# Mutations in a Minibinder Against Cytochrome c

Target, cytochrome c from Alphaproteobacteria: MLKLHLRTVPVGASLLCAAIAQAQPAAPAPENAPFEVEQVFAGTCGFCHSDGGRAAGKGPQLMNSPRDDDFLRNRIKLGKQGAMPAFDGAFTDAQIDLIVKYIRALKPREG

Starting binder: SLMEWVFERLDTEELTERVVERMERTIRRDFGGDPLVRVALRHVRDVLAYRQAGGSPDDARADQ

A model of the two together, with the target as the first chain:
Amino acid sequence: MLKLHLRTVPVGASLLCAAIAQAQPAAPAPENAPFEVEQVFAGTCGFCHSDGGRAAGKGPQLMNSPRDDDFLRNRIKLGKQGAMPAFDGAFTDAQIDLIVKYIRALKPREG
Amino acid sequence: SLMEWVFERLDTEELTERVVERMERTIRRDFGGDPLVRVALRHVRDVLAYRQAGGSPDDARADQ
Repeated sequence: MLKLHLRTVPVGASLLCAAIAQAQPAAPAPENAPFEVEQVFAGTCGFCHSDGGRAAGKGPQLMNSPRDDDFLRNRIKLGKQGAMPAFDGAFTDAQIDLIVKYIRALKPREG
Repeated sequence: SLMEWVFERLDTEELTERVVERMERTIRRDFGGDPLVRVALRHVRDVLAYRQAGGSPDDARADQ
């Protein structure tokens, strides 16, 4: 590259606006949230339940699932032999409830 | 990730006791710090048992 471009300095005082809006920015990485359900879903479920659960893959689409919440909780907890692992040894019932709430909140991506 | 590796292998391997034993060694060696290791180890054994009993992968995935 030809040059460093430090011309962003023209707004050097504008950093003070961030201090005025400090009430707004939730830190993008909330400090040590113990169960970040979106990241857990992506790393645990997302290979089979594609697009954050919005599309089918090796497992069904979960967005707009016709199953009730008891079915979803039990399927996550106990799995389905031959297809889906049982997660009762890795997630507590409360964590499974958070996953079900994540599934129920799924909406199409805006685009 | 551990789950991606497991599912890719379950879809591409004809499962036998020897194949599952190799998968278990790989899981422990390469993913030993993953909190889902015990879930993965249980699952590969459950899939082996299901298929040895005559279960079909297509039937297992039905009605999820």

All structures and binding outcomes below were predicted computationally, and none was measured.

## 1. Positions 3, 4, 60 and 61

With the binder mutations methionine 3 to serine, glutamate 4 to tyrosine, alanine 60 to valine and arginine 61 to glutamate in place, predicted binding fell. Ser3 gained a hydrogen bond to the target's Gly43 backbone, but Val60 kept only target Ala83, losing Gly82. Binder Leu36 also left target Phe87, and binder Asp46 lost its backbone hydrogen bond to target Gln81. These losses probably outweighed the gains, and the starting design remained the template for further mutation.

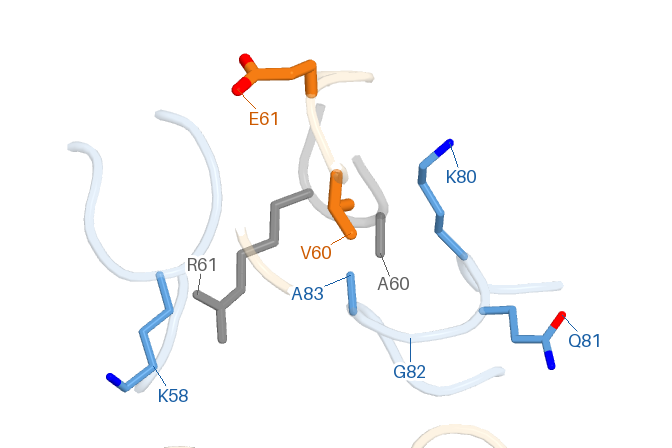
Alanine 60 to valine and arginine 61 to glutamate (old side chains gray, new orange), with target Lys58 and Lys80 to Ala83 (blue). These views use one predicted model apiece and draw its polar contacts as dashes; the discussion ignores those that don't recur across predictions.

## 2. Position 5

The mutant carrying tryptophan 5 to tyrosine was predicted to outperform the template. Neither aromatic ring, on the binder's first helix, touched the target steadily, and binder Ala62 lost a backbone hydrogen bond to target Lys80, so the contacts did not explain the gain. This mutant became the template.

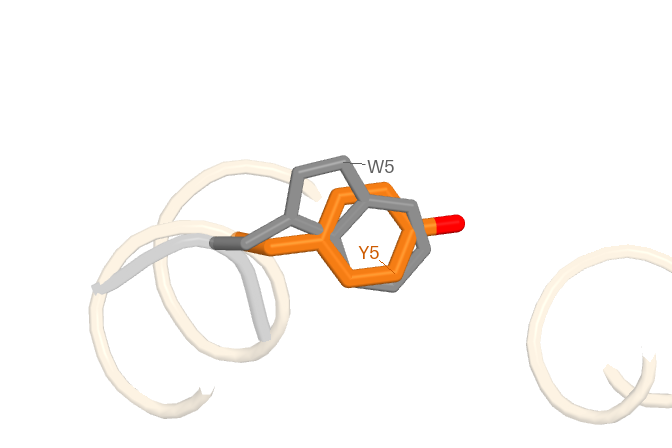
Tryptophan 5 to tyrosine, with no target residue close enough to draw.

## 3. Positions 8, 11, 43 and 60

Glutamate 8 to leucine, aspartate 11 to tyrosine, histidine 43 to phenylalanine and alanine 60 to glutamate gave far weaker computed binding. Phe43 spread along target Gly82 to Pro85. However, Tyr11 replaced a salt bridge to target Lys58 with uncharged packing, and Glu60 lacked alanine's backbone hydrogen bond to target Lys80. The lost polar links were plausible causes.

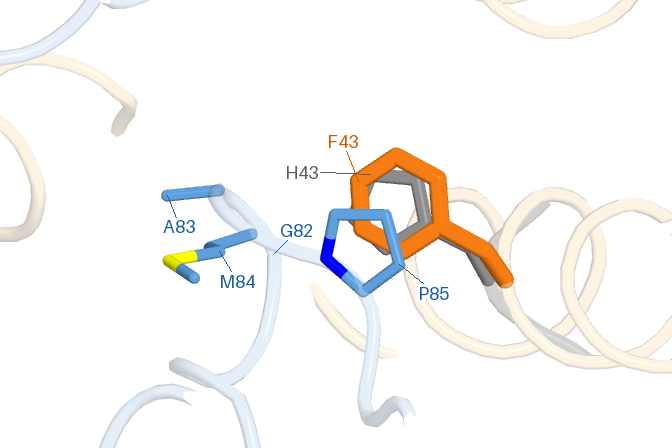
Histidine 43 to phenylalanine, with target Gly82 to Pro85.

## 4. Positions 8, 43 and 44

Glutamate 8 to arginine, histidine 43 to phenylalanine and valine 44 to isoleucine made little difference to predicted binding, and the template stood. Arg8 rested against target Phe47 as glutamate had, while position 44 stayed out of contact. Phe43 added target Gly82 and Ala83 to histidine's partners, Met84 and Pro85, but the broader contact brought no evident benefit.

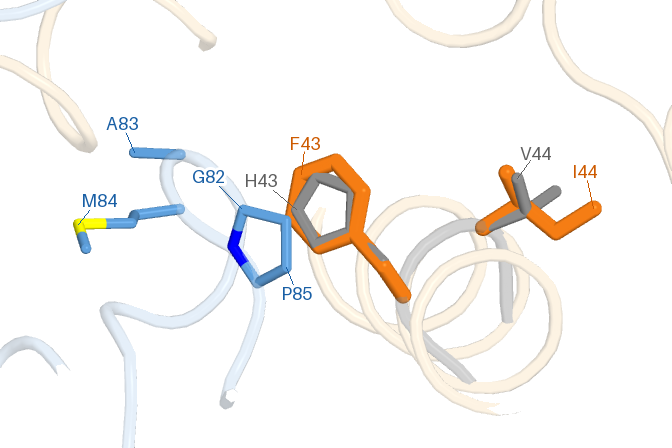
Histidine 43 to phenylalanine and valine 44 to isoleucine, with target Gly82 to Pro85.

## 5. Position 61

When arginine 61 was changed to tryptophan, binding was expected to weaken. Arginine, on the fourth helix, had only grazed target Lys58 and Ala83, whereas tryptophan lay against both and Gly59. Binder Phe7 meanwhile lost contact with that lysine, suggesting that the bulky indole disturbed existing packing.

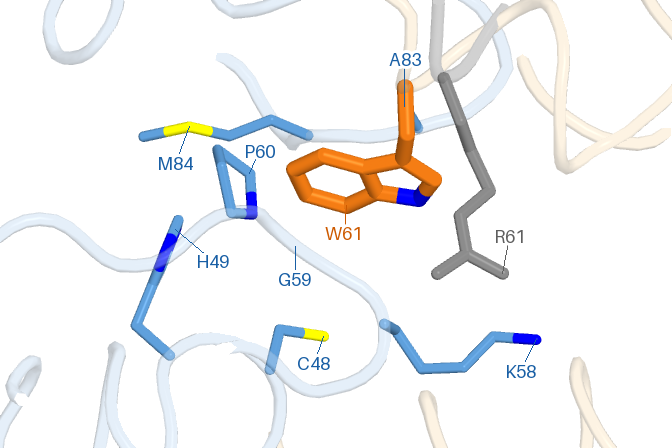
Arginine 61 to tryptophan, with target residues including Lys58, Gly59 and Ala83.

## 6. Positions 40, 56 and 59

With alanine 40 to leucine, serine 56 to threonine and aspartate 59 to glutamate in place, predicted binding rose. Leu40, on the third helix, reached target Pro85, which alanine had not, while the other two positions remained peripheral. Binder Ala62 and Asp63 regained backbone hydrogen bonds to target Lys80 and Arg67, respectively. Covering the nonpolar proline ring may have helped, although it was not tested alone. All three mutations entered the template.

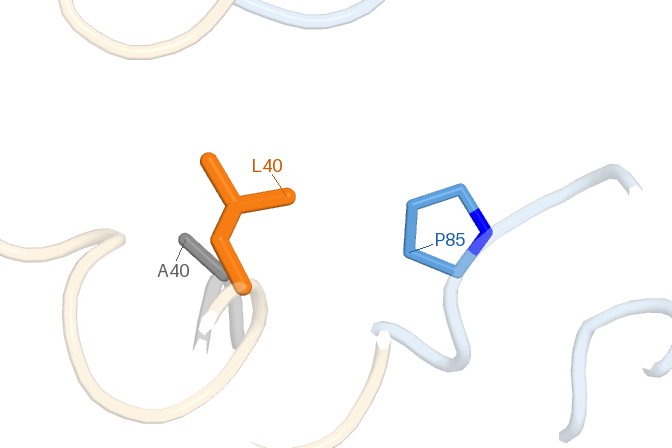
Alanine 40 to leucine, with target Pro85.

## 7. Positions 3, 7, 36 and 61

The mutant carrying methionine 3 to phenylalanine, phenylalanine 7 to methionine, leucine 36 to isoleucine and arginine 61 to aspartate fell far short of the template in predicted binding. Phe3 reached more of the target, but Met7 gave up target Cys48 and Lys58, and Ile36 lost target Thr44. Backbone hydrogen bonds to target Lys80 and Arg67 also disappeared. A new ring at position 3 apparently could not compensate.

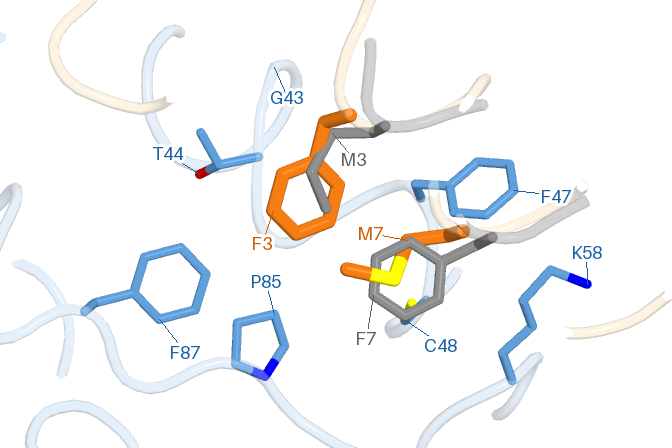
Phenylalanine 7 to methionine and methionine 3 to phenylalanine, with target residues including Phe47, Lys58 and Pro85.

## 8. Positions 3, 8 and 43

For methionine 3 to isoleucine, glutamate 8 to arginine and histidine 43 to tryptophan, computed binding was much weaker. Ile3 still met target Phe47, but Arg8 did not. Trp43 reached target Gly82, while binder Val47 lost that glycine and binder Asp46 lost its bond to target Gln81. The larger ring may have crowded its neighbors off this target loop.

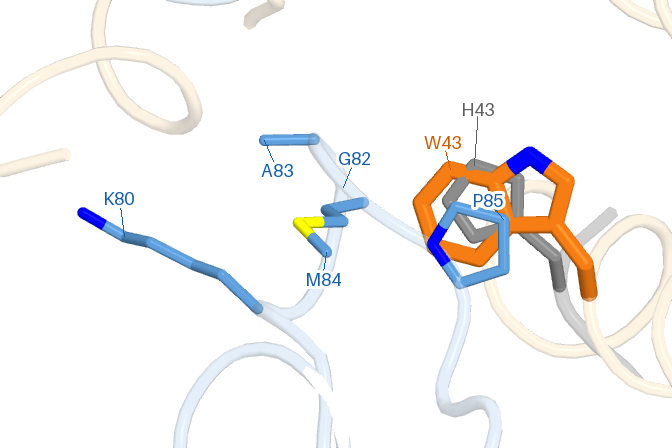
Histidine 43 to tryptophan, with target Lys80 and Gly82 to Pro85.

## 9. Position 20

Valine 20 to alanine was essentially neutral for predicted binding and was not retained. This second-helix position made no lasting target contact with either side chain.

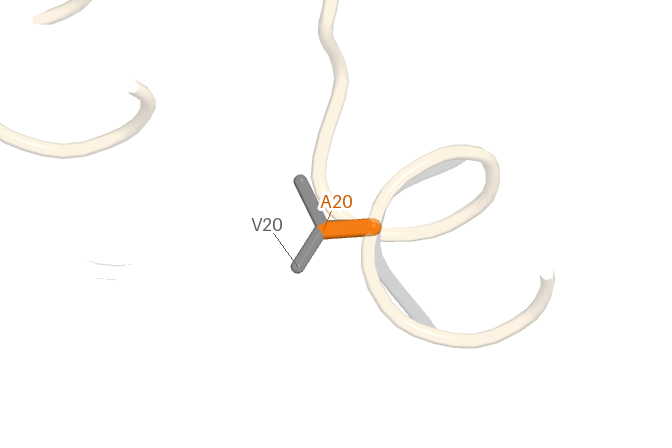
Valine 20 to alanine, with no target residue close enough to draw.

## 10. Positions 39, 42, 43 and 62

When valine 39 to isoleucine, arginine 42 to leucine, histidine 43 to leucine and alanine 62 to tyrosine were applied, binding was expected to weaken sharply. The mutant could not be placed reliably on the target, so its contacts were unknown. Leucine could not have preserved the salt bridge from binder Arg42 to target Asp88, but packing on target Phe87 and Ala83 to Pro85 was also at stake.

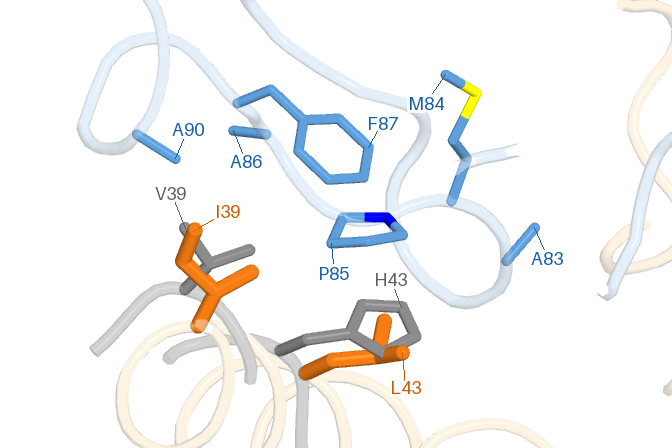
Valine 39 to isoleucine and histidine 43 to leucine, with target Ala83 to Phe87 and Ala90.

## 11. Position 62

With alanine 62 changed to serine, predicted binding stayed about level, and the template was kept. The binder's tail lost its backbone hydrogen bonds from position 62 to target Lys80 and from Asp63 to target Arg67, which suggested that they contributed little.

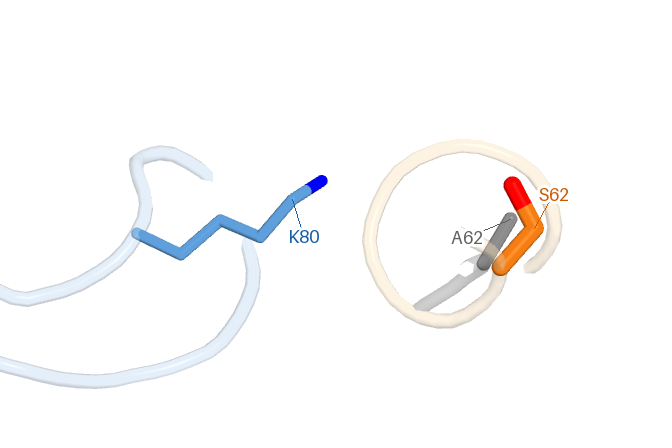
Alanine 62 to serine, with target Lys80.

## 12. Position 8

The mutant carrying glutamate 8 to valine roughly matched the template in predicted binding and did not replace it. The shorter valine only brushed target Phe47, so glutamate's packing against that ring appeared dispensable.

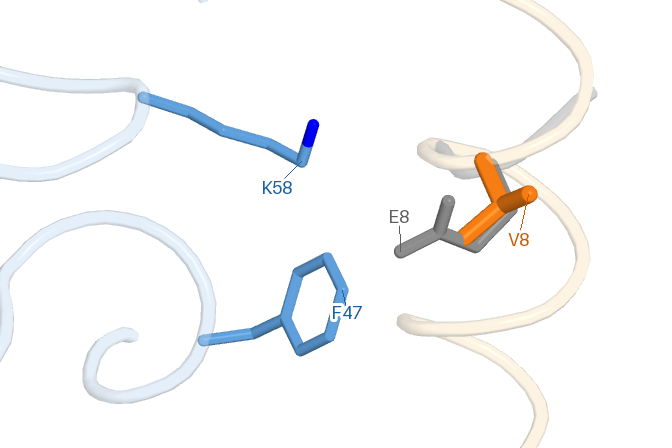
Glutamate 8 to valine, with target Phe47 and Lys58.

## 13. Positions 8, 20, 47 and 61

Glutamate 8 to valine, valine 20 to alanine, valine 47 to threonine and arginine 61 to tyrosine gave tighter computed binding. Thr47, similar to valine in shape, stayed on target Gly82. Tyr61 settled against target Lys58 and Ala83, which arginine had merely skimmed, and unlike tryptophan it left binder Phe7 on the lysine. Because the first two mutations had been neutral alone, Thr47, Tyr61 or the combination was probably responsible. All four entered the template.

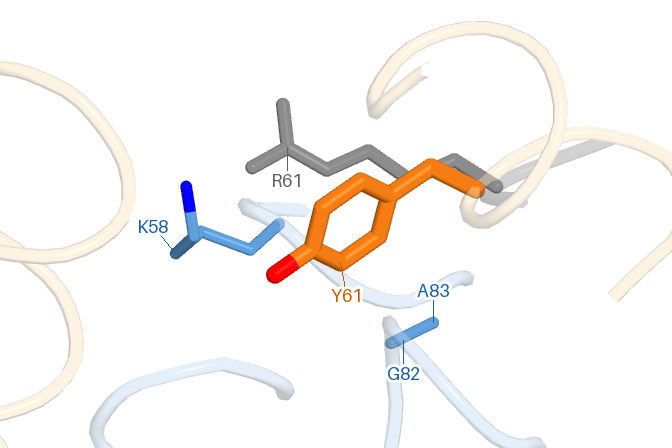
Arginine 61 to tyrosine, with target Lys58, Gly82 and Ala83.

## 14. Position 46

Aspartate 46 to leucine was neither a clear gain nor a clear loss for predicted binding, and was not adopted. Leucine added packing on target Gln81 and kept the backbone hydrogen bond to it, consistent with a link that did not need the carboxylate.

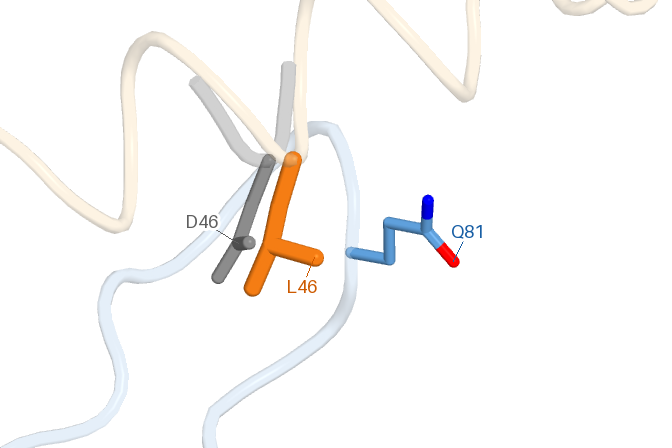
Aspartate 46 to leucine, with target Gln81.

## 15. Positions 8, 46, 49 and 62

When valine 8 to isoleucine, aspartate 46 to leucine, alanine 49 to tyrosine and alanine 62 to aspartate were applied, binding was expected to weaken. Leu46 behaved as it had alone, and the other three still made only glancing contacts. Binder Arg42 even gained a hydrogen bond to the target's Ala86 backbone, so the contacts left the decline unexplained.

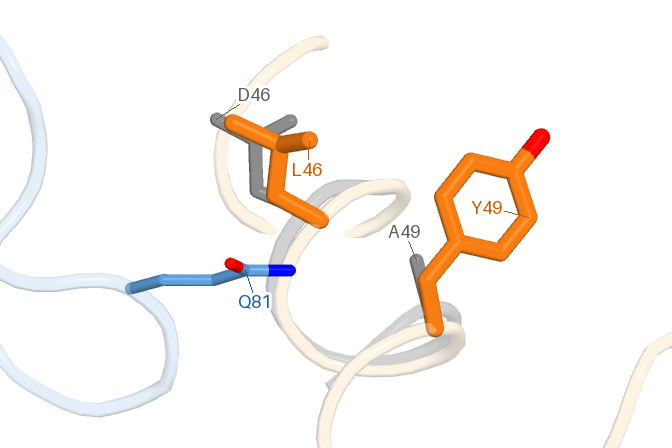
Aspartate 46 to leucine and alanine 49 to tyrosine, with target Gln81.

## 16. Positions 3, 11 and 64

With methionine 3 to leucine, aspartate 11 to glutamine and glutamine 64 to tyrosine in place, predicted binding fell steeply. Tyr64 extended beyond target Pro60 to His49, Gly59, Ala83 and Met84. Yet Leu3 loosened from target Phe47, and Gln11 traded the salt bridge to target Lys58 for a hydrogen bond and packing. Added contact at the tail apparently could not offset losses on the first helix.

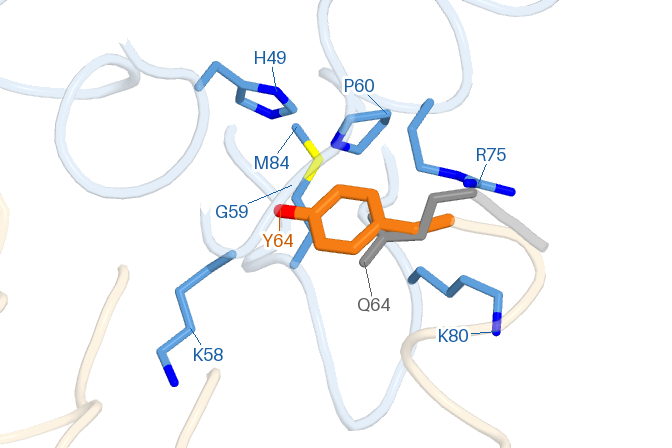
Glutamine 64 to tyrosine, with target residues including His49, Pro60 and Met84.

## 17. Positions 43, 46, 61 and 62

The mutant carrying histidine 43 to phenylalanine, aspartate 46 to tyrosine, tyrosine 61 to isoleucine and alanine 62 to glutamine was predicted to bind far worse than the template. Phe43 and Tyr46 stayed on the target loop, but Ile61 scarcely reached target Lys58 and Ala83. Binder Ala60 also lost its backbone hydrogen bond to target Lys80. These losses may have outweighed a new salt bridge from binder Asp63 to that lysine.

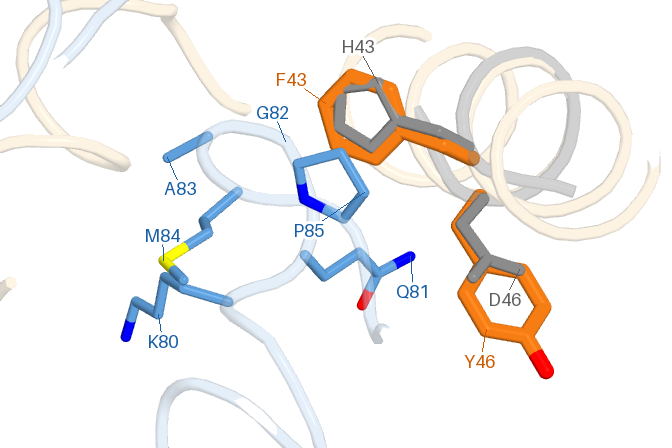
Histidine 43 to phenylalanine and aspartate 46 to tyrosine, with target Lys80 to Pro85.

## 18. Position 11

Aspartate 11 to glutamine was a loss for predicted binding. The neutral amide hardly touched target Lys58, where the carboxylate had formed a salt bridge. Made alone, this mutation gave the clearest evidence that the charge pair mattered.

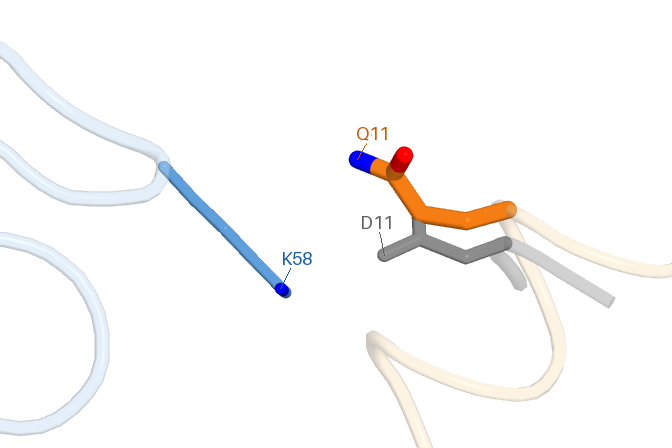
Aspartate 11 to glutamine, with target Lys58.

## The final design and the target's preferences

Mutant 13 was the best design, with a confidently modelled interface and far better predicted binding than the start. It carried Tyr5, Val8, Ala20, Leu40, Thr47, Thr56, Glu59 and Tyr61.

Final binder: SLMEYVFVRLDTEELTERVAERMERTIRRDFGGDPLVRVLLRHVRDTLAYRQAGGTPDEAYADQ

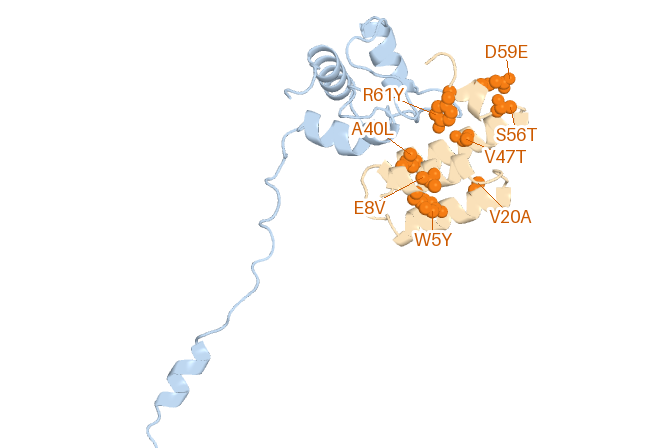
The final complex, with the target pale blue, the binder pale orange and the mutated side chains as orange spheres.

On the binder's first helix, the predictions favored an acidic residue at position 11 opposite target Lys58, an aromatic Phe7 against target Phe47, Lys58 and Pro85, and Met3 and Glu4 alongside that phenylalanine. On the third helix, they favored aliphatic residues at 36, 39 and 40 over target Phe87 and Pro85, and a basic Arg42 facing target Asp88.

The target's Lys80 to Pro85 loop was best met by binder His43, a compact Thr47, aromatic Tyr50 and Tyr61, and backbone hydrogen bonds from positions 46 and 60. Binder positions 8, 20, 46 and 62 tolerated the single substitutions tried. The predictions disfavored neutralizing position 11 and placing tryptophan at 61, and, less certainly, replacing Phe7, Arg42 or His43. Larger side chains generally did not pay when their added contact came at the expense of established interactions.